A tryptophan on one of the target's strands stands out in this site, amid an aromatic surface that continues across the neighbouring helices. The target is a methionine ABC transporter ATP-binding protein from Fusobacterium, possibly a single domain of it, and the binder is an 89-residue, three-helix minibinder.

Target sequence: MKEKDFIKVYKEERNLKNLKEAQHRISTFWETVEEILQEDKKLVFKGWGIFEIKPVRAREYCDPRIKKIKKTLPKNKLVFRQGKILKENINVD

Starting binder: GSKNLEDNLELFKDLAGVALKRAKSKEEYKEIADEVADLFAKRLVKIFEKVLEKYGPIDKEQKEEIKAVGKVLKKAFKAPFESLADELS

Predicted complex (target, then binder):
């Protein structure tokens, strides 16, 4: 199912007046998910899992080929922790 | 914790349930569930990339981690969507 097909089905099932309103509601949902992750650095789907943005600090190391101390750049990473419902669903397969 | 969690999960189920109501057979239901799970997982992967990119360019390791999460999410979404169809039938 392509996203256009999904928007059409949503409009029909919710008896909305046009495709623009259906697209708006769907877009608002995804924008809310994005905003929660940006602002809280954490997105929780109770039972399913937790997504978290965590910093990875700079680290020093010696490059053995050139015998110089180097430093990794700090960065952010996405960490996912599986919840109880997700683990149960995977194991049932 | 996020006080919007329950509202987001219910809206997420609502969006998925809308497409699943169109299934006329168990085989069509499984096809639609797989397609919706893929669509939602791809959307979340794009959101994760967009959010991380605000902190600077993401490297290959970060991209591979997000891609791996997307595969797990597709599998995870499929089972609850199949459960929704049982409730509708």
């Amino acid at each position: 199912m392509k996203e256009k097909d999904f928007i059409k089905v949503y409009k029909e099932e919710r008896n909305l007046k046009n495709l623009k309103e259906a697209q708006h509601r769907i877009s608002t949902f995804w924008e809310t998910v994005e905003e929660i992750l940006q602002e809280d650095k954490k997105l929780v789907f109770k039972g399913w899992g937790i997504f978290e943005i965590k910093p990875v600090r700079a680290r020093e190391y010696c490059d053995p080929r050139i015998k110089k101390i180097k430093k990794t750049l700090p960065k952010n990473k996405l960490v996912f922790r599986q919840g109880k419902i997700l683990k149960e669903n995977i194991n049932v397969d | 914790g996020s006080k919007n969690l329950e509202d987001n999960l219910e809206l997420f189920k609502d969006l998925a349930g809308v497409a699943l109501k169109r299934a006329k057979s168990k085989e069509e239901y499984k096809e639609i569930a797989d397609e919706v799970a893929d669509l939602f997982a791809k959307r979340l992967v794009k959101i994760f990339e967009k959010v991380l990119e605000k902190y600077g360019p993401i490297d290959k390791e970060q991209k591979e981690e997000i891609k791996a999460v997307g595969k797990v999410l597709k599998k995870a979404f499929k089972a609850p969507f199949e459960s929704l169809a049982d409730e509708l039938s």

All structures and binding effects here are computed rather than measured, so they may be mistaken. Each round makes substitutions in the template, the best binder so far.

## Round 1

What does R43G/F77Y do to affinity?

Result: Predicted affinity falls, and the template stays. On binder helix 2, glycine gives up most of the arginine's packing against target W30 and may also loosen the helix. On helix 3, tyrosine still meets target W48. Neither substitution can be blamed alone.

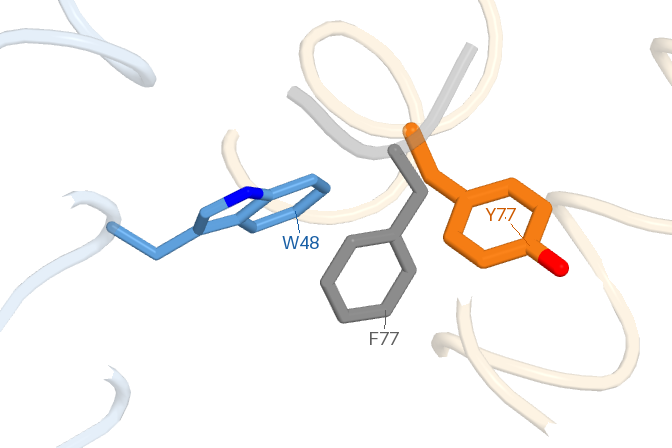
F77Y beside target W48, with the old side chain gray, the new one orange and target residues blue. These views use one predicted model apiece and draw its polar contacts as dashes; only those that persist from model to model count as bonds in the text.

## Round 2

Is L52A/Y55S favourable or unfavourable for binding?

Result: Unfavourable in the prediction, so it is dropped. Both helix 2 side chains shrink. L52 rests against target I53, N76 and K77, whereas alanine only grazes N76. Serine trades the tyrosine's packing and its hydrogen bond to target K41 for a bond to N76. Reduced packing is a likely cost.

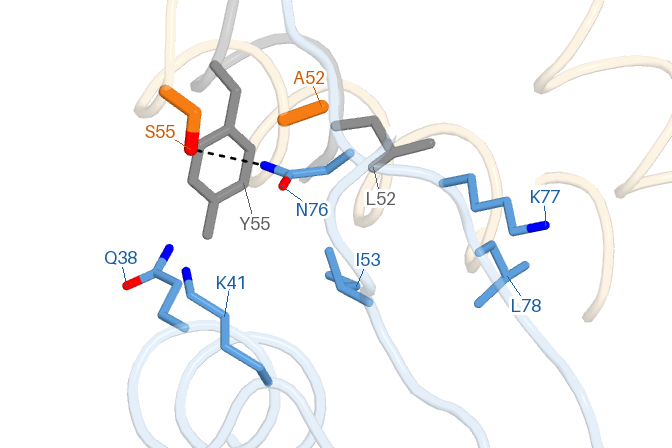
L52A/Y55S among target K41, I53, N76 and K77.

## Round 3

Does R22K/I47M make a better or a worse binder?

Result: A worse one, as modelled, and the template stands. On helix 1, lysine keeps the salt bridge to target E12 but loses the one to E13. On helix 2, methionine leaves target W30 for V33 while staying against E34. Either change could matter.

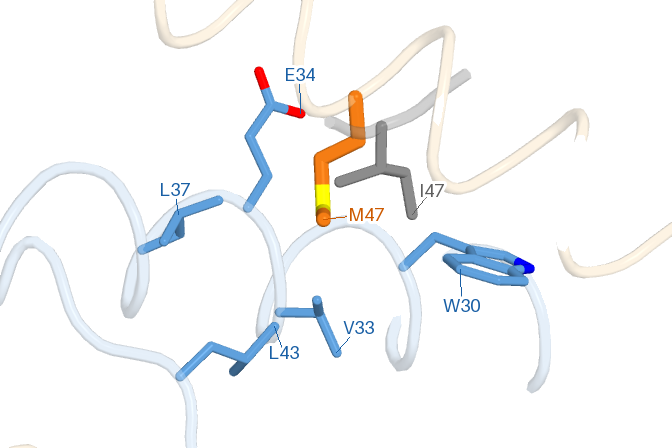
I47M near target W30, V33 and E34.

## Round 4

Is it true that L52Q/Q62S binds more poorly than the template?

Result: Yes, it is predicted to, and it is set aside. Glutamine at binder position 52 hydrogen-bonds to the backbone of target N76 but loses the leucine's packing. Meanwhile, serine on helix 3 loses the bond that Q62 makes to that backbone. Moving the bond apparently does not repay these losses.

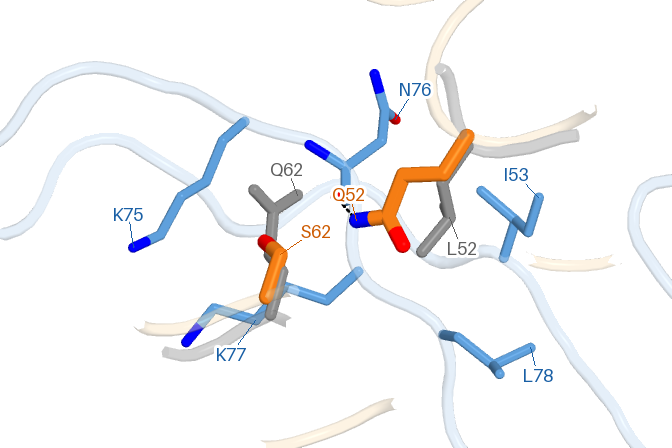
L52Q/Q62S with target I53, N76 and K77.

## Round 5

Can you tell what L11I/F48R does to affinity?

Result: Computed affinity drops sharply, and the template is kept. The variant cannot be placed reliably on the target, so its contacts are unknown. In the template, L11 on helix 1 touches target F29, and F48 on helix 2 nestles against target L37, F51 and L78. Putting a charge in that oily patch is plausibly costly, though L11I may contribute.

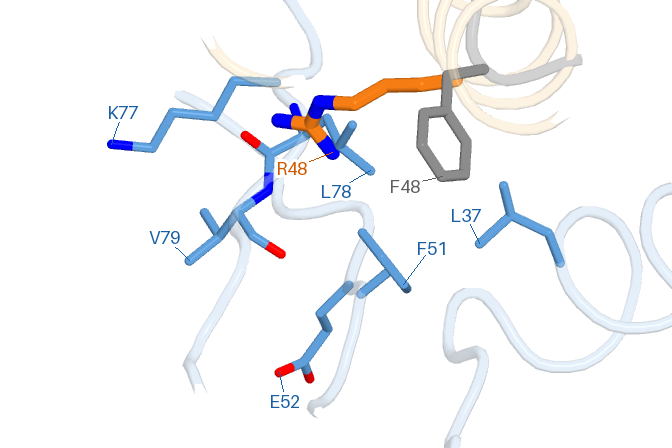
F48R, laid onto the template's pose, near target L37, F51 and L78.

## Round 6

Would L15Y be preferred over the template?

Result: No, neither is expected to bind better, so leucine stays. From helix 1 it reaches target F6, Y10 and F29, while tyrosine keeps only F6. The contacts do not explain why that loss is tolerated.

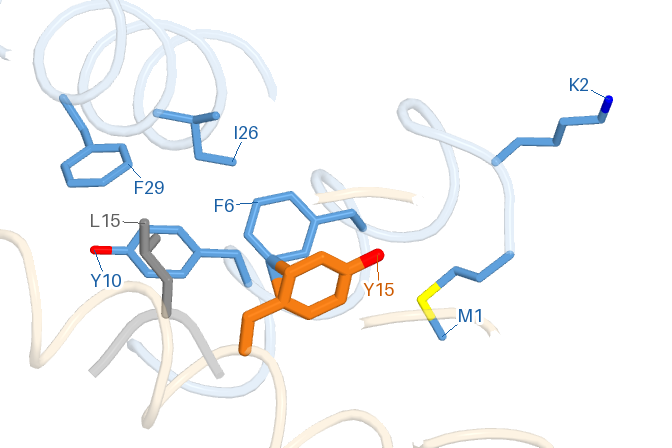
L15Y among target F6, Y10 and F29.

## Round 7

What does L39F do to the binder's affinity?

Result: It lowers the predicted affinity and is discarded. Both side chains lie against target E3 and F6 from helix 2, but in the variant binder L15 loses target F29 and other helix 1 contacts shift. The larger ring may disturb the neighbouring fit.

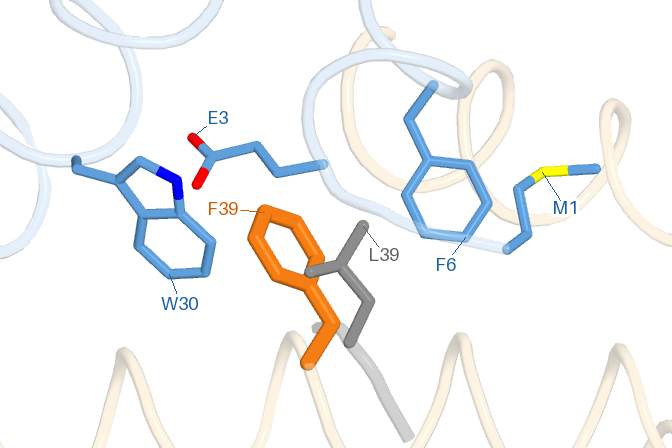
L39F beside target E3 and F6.

## Round 8

Would you call L5S favourable or unfavourable?

Result: Favourable for modelled binding, and it becomes the template. In the binder's opening loop, leucine leans on target V44 and F45, while serine has no lasting contact. That loss does not itself explain a gain. Perhaps releasing the leucine lets nearby binder residues settle better along the target strand.

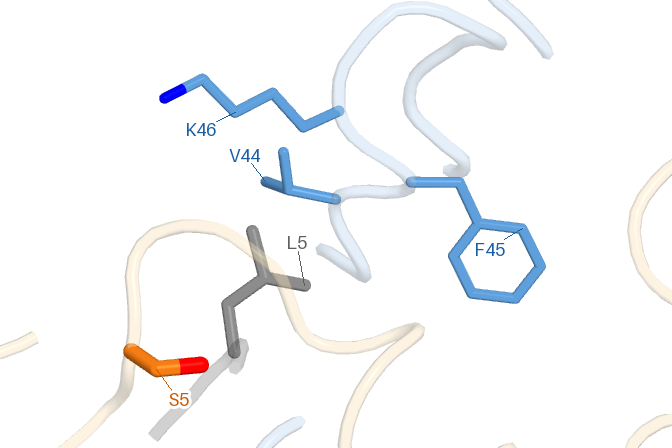
L5S near target V44, F45 and K46.

## Round 9

Is the binder better or worse with F40Y?

Result: Far worse by prediction, so phenylalanine remains. From helix 2, F40 contacts both target F6 and W30, but tyrosine holds only W30. Binder N8 also loses a hydrogen bond to the backbone of target V44. The added hydroxyl probably fits badly in this nonpolar cluster, where it would have to shed water.

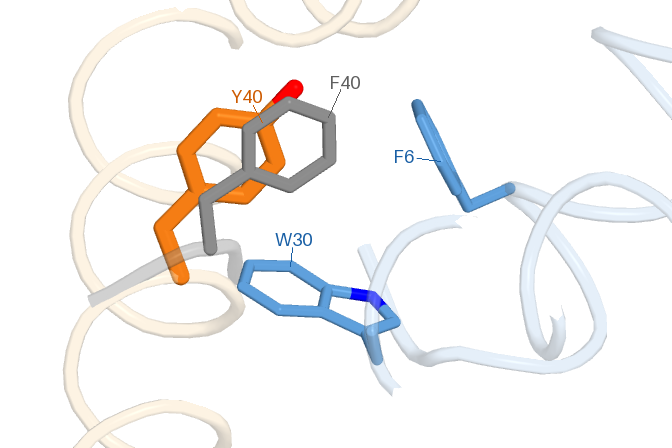
F40Y with target F6 and W30.

## Round 10

Would you agree with a colleague who thinks D7V/E65R weakens binding?

Result: The prediction sides with your colleague, and the pair is dropped. Binder loop residue D7 hydrogen-bonds to the backbone of target K46. Valine instead lies against target F29, L43 and F45 and pairs with the V44 backbone, while binder N8 and F12 lose contacts. This suggests an unhelpful rearrangement, though E65R on helix 3, only skimming the target before and after, may share responsibility.

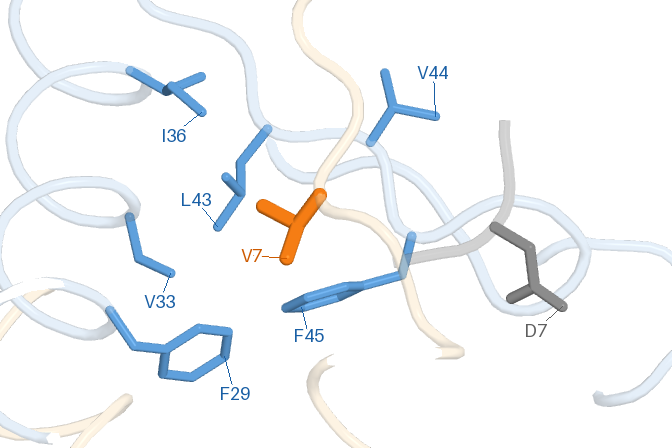
D7V, with the old binder laid onto the new pose, near target F29, L43, V44 and F45.

## Round 11

What happens to affinity with K75I?

Result: Computed affinity is about unchanged, and the template stays. Neither side chain at this binder helix 3 position holds on to the target, which probably explains the indifference.

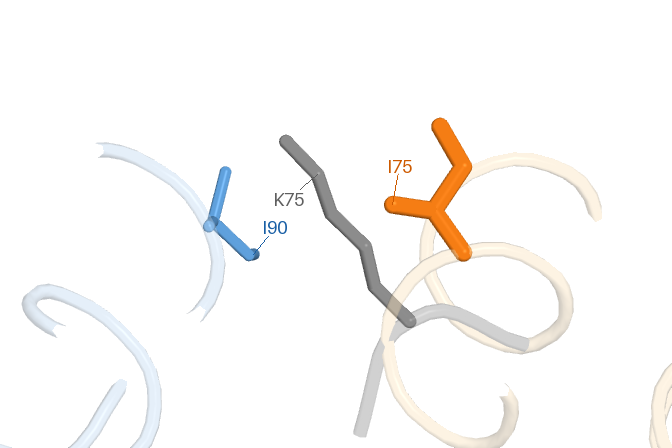
Binder substitution K75I with target I90.

## Round 12

Would F77L engage the target better than the template?

Result: No, their predicted binding is comparable, and the binder keeps F77. Its ring now rests on target F45, which leucine only brushes. That contact appears dispensable.

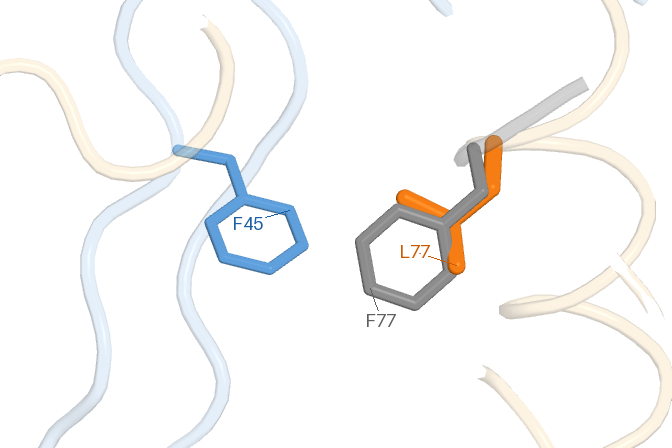
F77L beside target F45.

## Round 13

What does N8A/P80I do to affinity?

Result: It raises the modelled affinity, and both substitutions are carried forward. On helix 1, alanine gives up a side-chain hydrogen bond to target V44, but keeps the backbone pairing and the L43 contact and adds F45. On helix 3, isoleucine meets target W48 as proline does, and may make a more regular helix. Their separate shares are unknown.

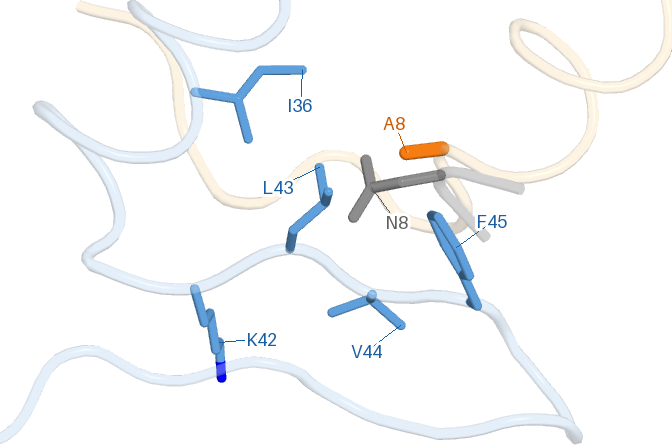
N8A beside target L43, V44 and F45.

## Round 14

Is F48L/Y55L favourable or unfavourable?

Result: Neither; it looks neutral in the prediction and is not adopted. Binder L48 retains target L37 and L78 but loses F51. Binder L55 replaces the hydrogen bond to target K41 with packing and keeps N76. Sizeable nonpolar side chains seem adequate here, although opposing effects could cancel.

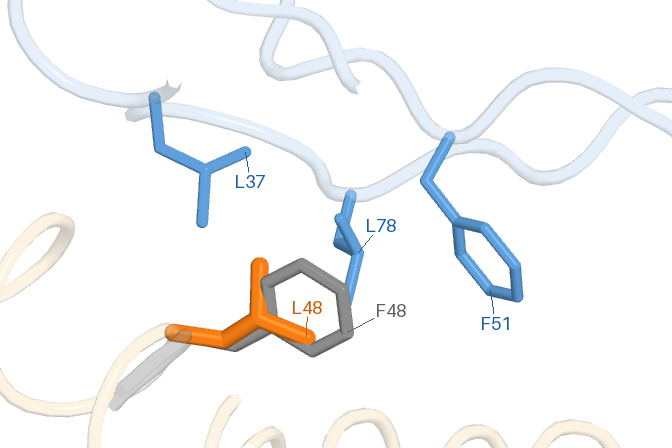
F48L among target L37, F51 and L78.

## Round 15

Does I47L/E61Q give a better or a worse binder?

Result: A worse one, as computed, so the template holds. Leucine keeps target W30 and E34 and adds V33, but glutamine on helix 3 loses the salt bridge to target K75. Binder A8 also loses its hold on the target strand. These losses may outweigh the extra packing.

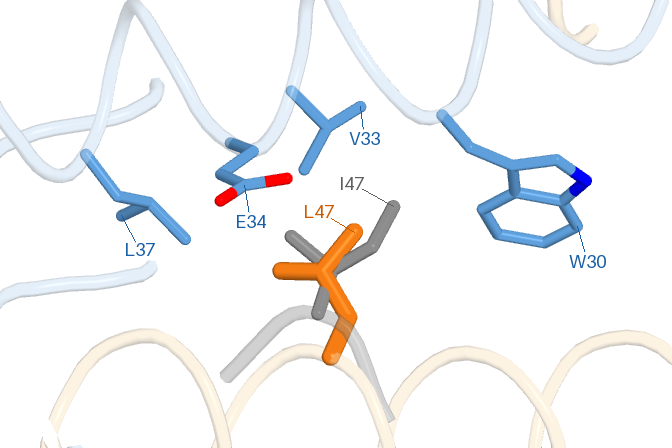
I47L near target W30, V33 and E34.

## Round 16

Is it true that N4S/E65Q binds less well than the template?

Result: Yes, weaker binding is expected, and the pair is left behind. In the opening loop, serine grazes target T32 and I36 where asparagine has no stable partner. Glutamine turns a glancing contact into a hydrogen bond with the backbone of target L78. However, binder A8 loses target L43 and V44, and binder F12 loses target W30, which may cost more.

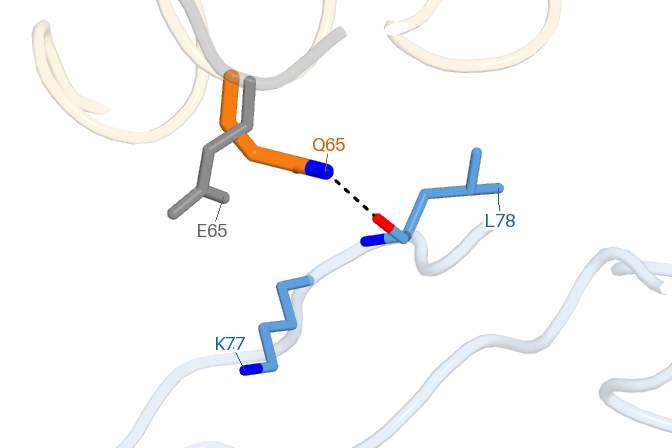
E65Q beside target K77 and L78.

## Round 17

Can you say what V18I/A76M does to affinity?

Result: Predicted affinity rises, and both substitutions are kept. On helix 1, isoleucine meets the same target residues as valine: V9, Y10 and E13. On helix 3, alanine touches only target L86, while methionine also reaches F45, W48 and F51. Its long, flexible chain plausibly fills space among those rings, though V18I may help too.

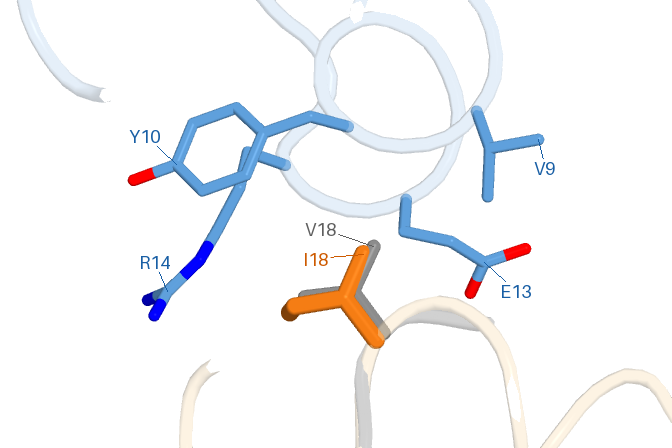
V18I against target V9, Y10 and E13.

## What this target wants

The best design overall carries L5S/N8A/V18I/A76M/P80I and is predicted to bind far better than the start.

Final binder: GSKNSEDALELFKDLAGIALKRAKSKEEYKEIADEVADLFAKRLVKIFEKVLEKYGPIDKEQKEEIKAVGKVLKKMFKAIFESLADELS

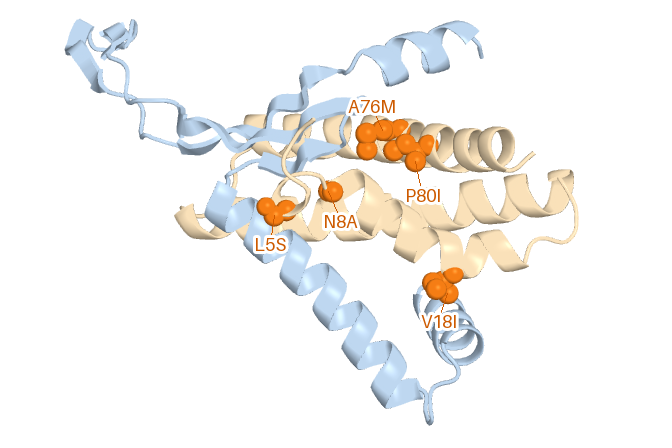
The final complex, with the target pale blue, the binder pale orange and side chains that differ from the start as orange spheres.

The predictions favour closely fitted nonpolar side chains across the target's aromatic surface. Around target F6, F29 and W30, that means binder F12, L15, L39, I47 and especially F40. Binder position 48 suits phenylalanine or leucine against target L37 and L78, with leucine at 52 and a bulky residue at 55 nearby. Around target F45 and W48, the favoured binder has a small A8 and larger M76 and I80, each introduced alongside another substitution. Serine is preferred to leucine at loop position 5.

The predictions also favour keeping the polar links from binder R22 to target E12 and E13, binder E61 to target K75, and binder D7 and A8 to the target backbone, though that evidence comes from paired substitutions. They argue against a hydroxyl at binder position 40, a phenyl ring at 39 and, less certainly, a charge at 48 or a small or polar residue at 52.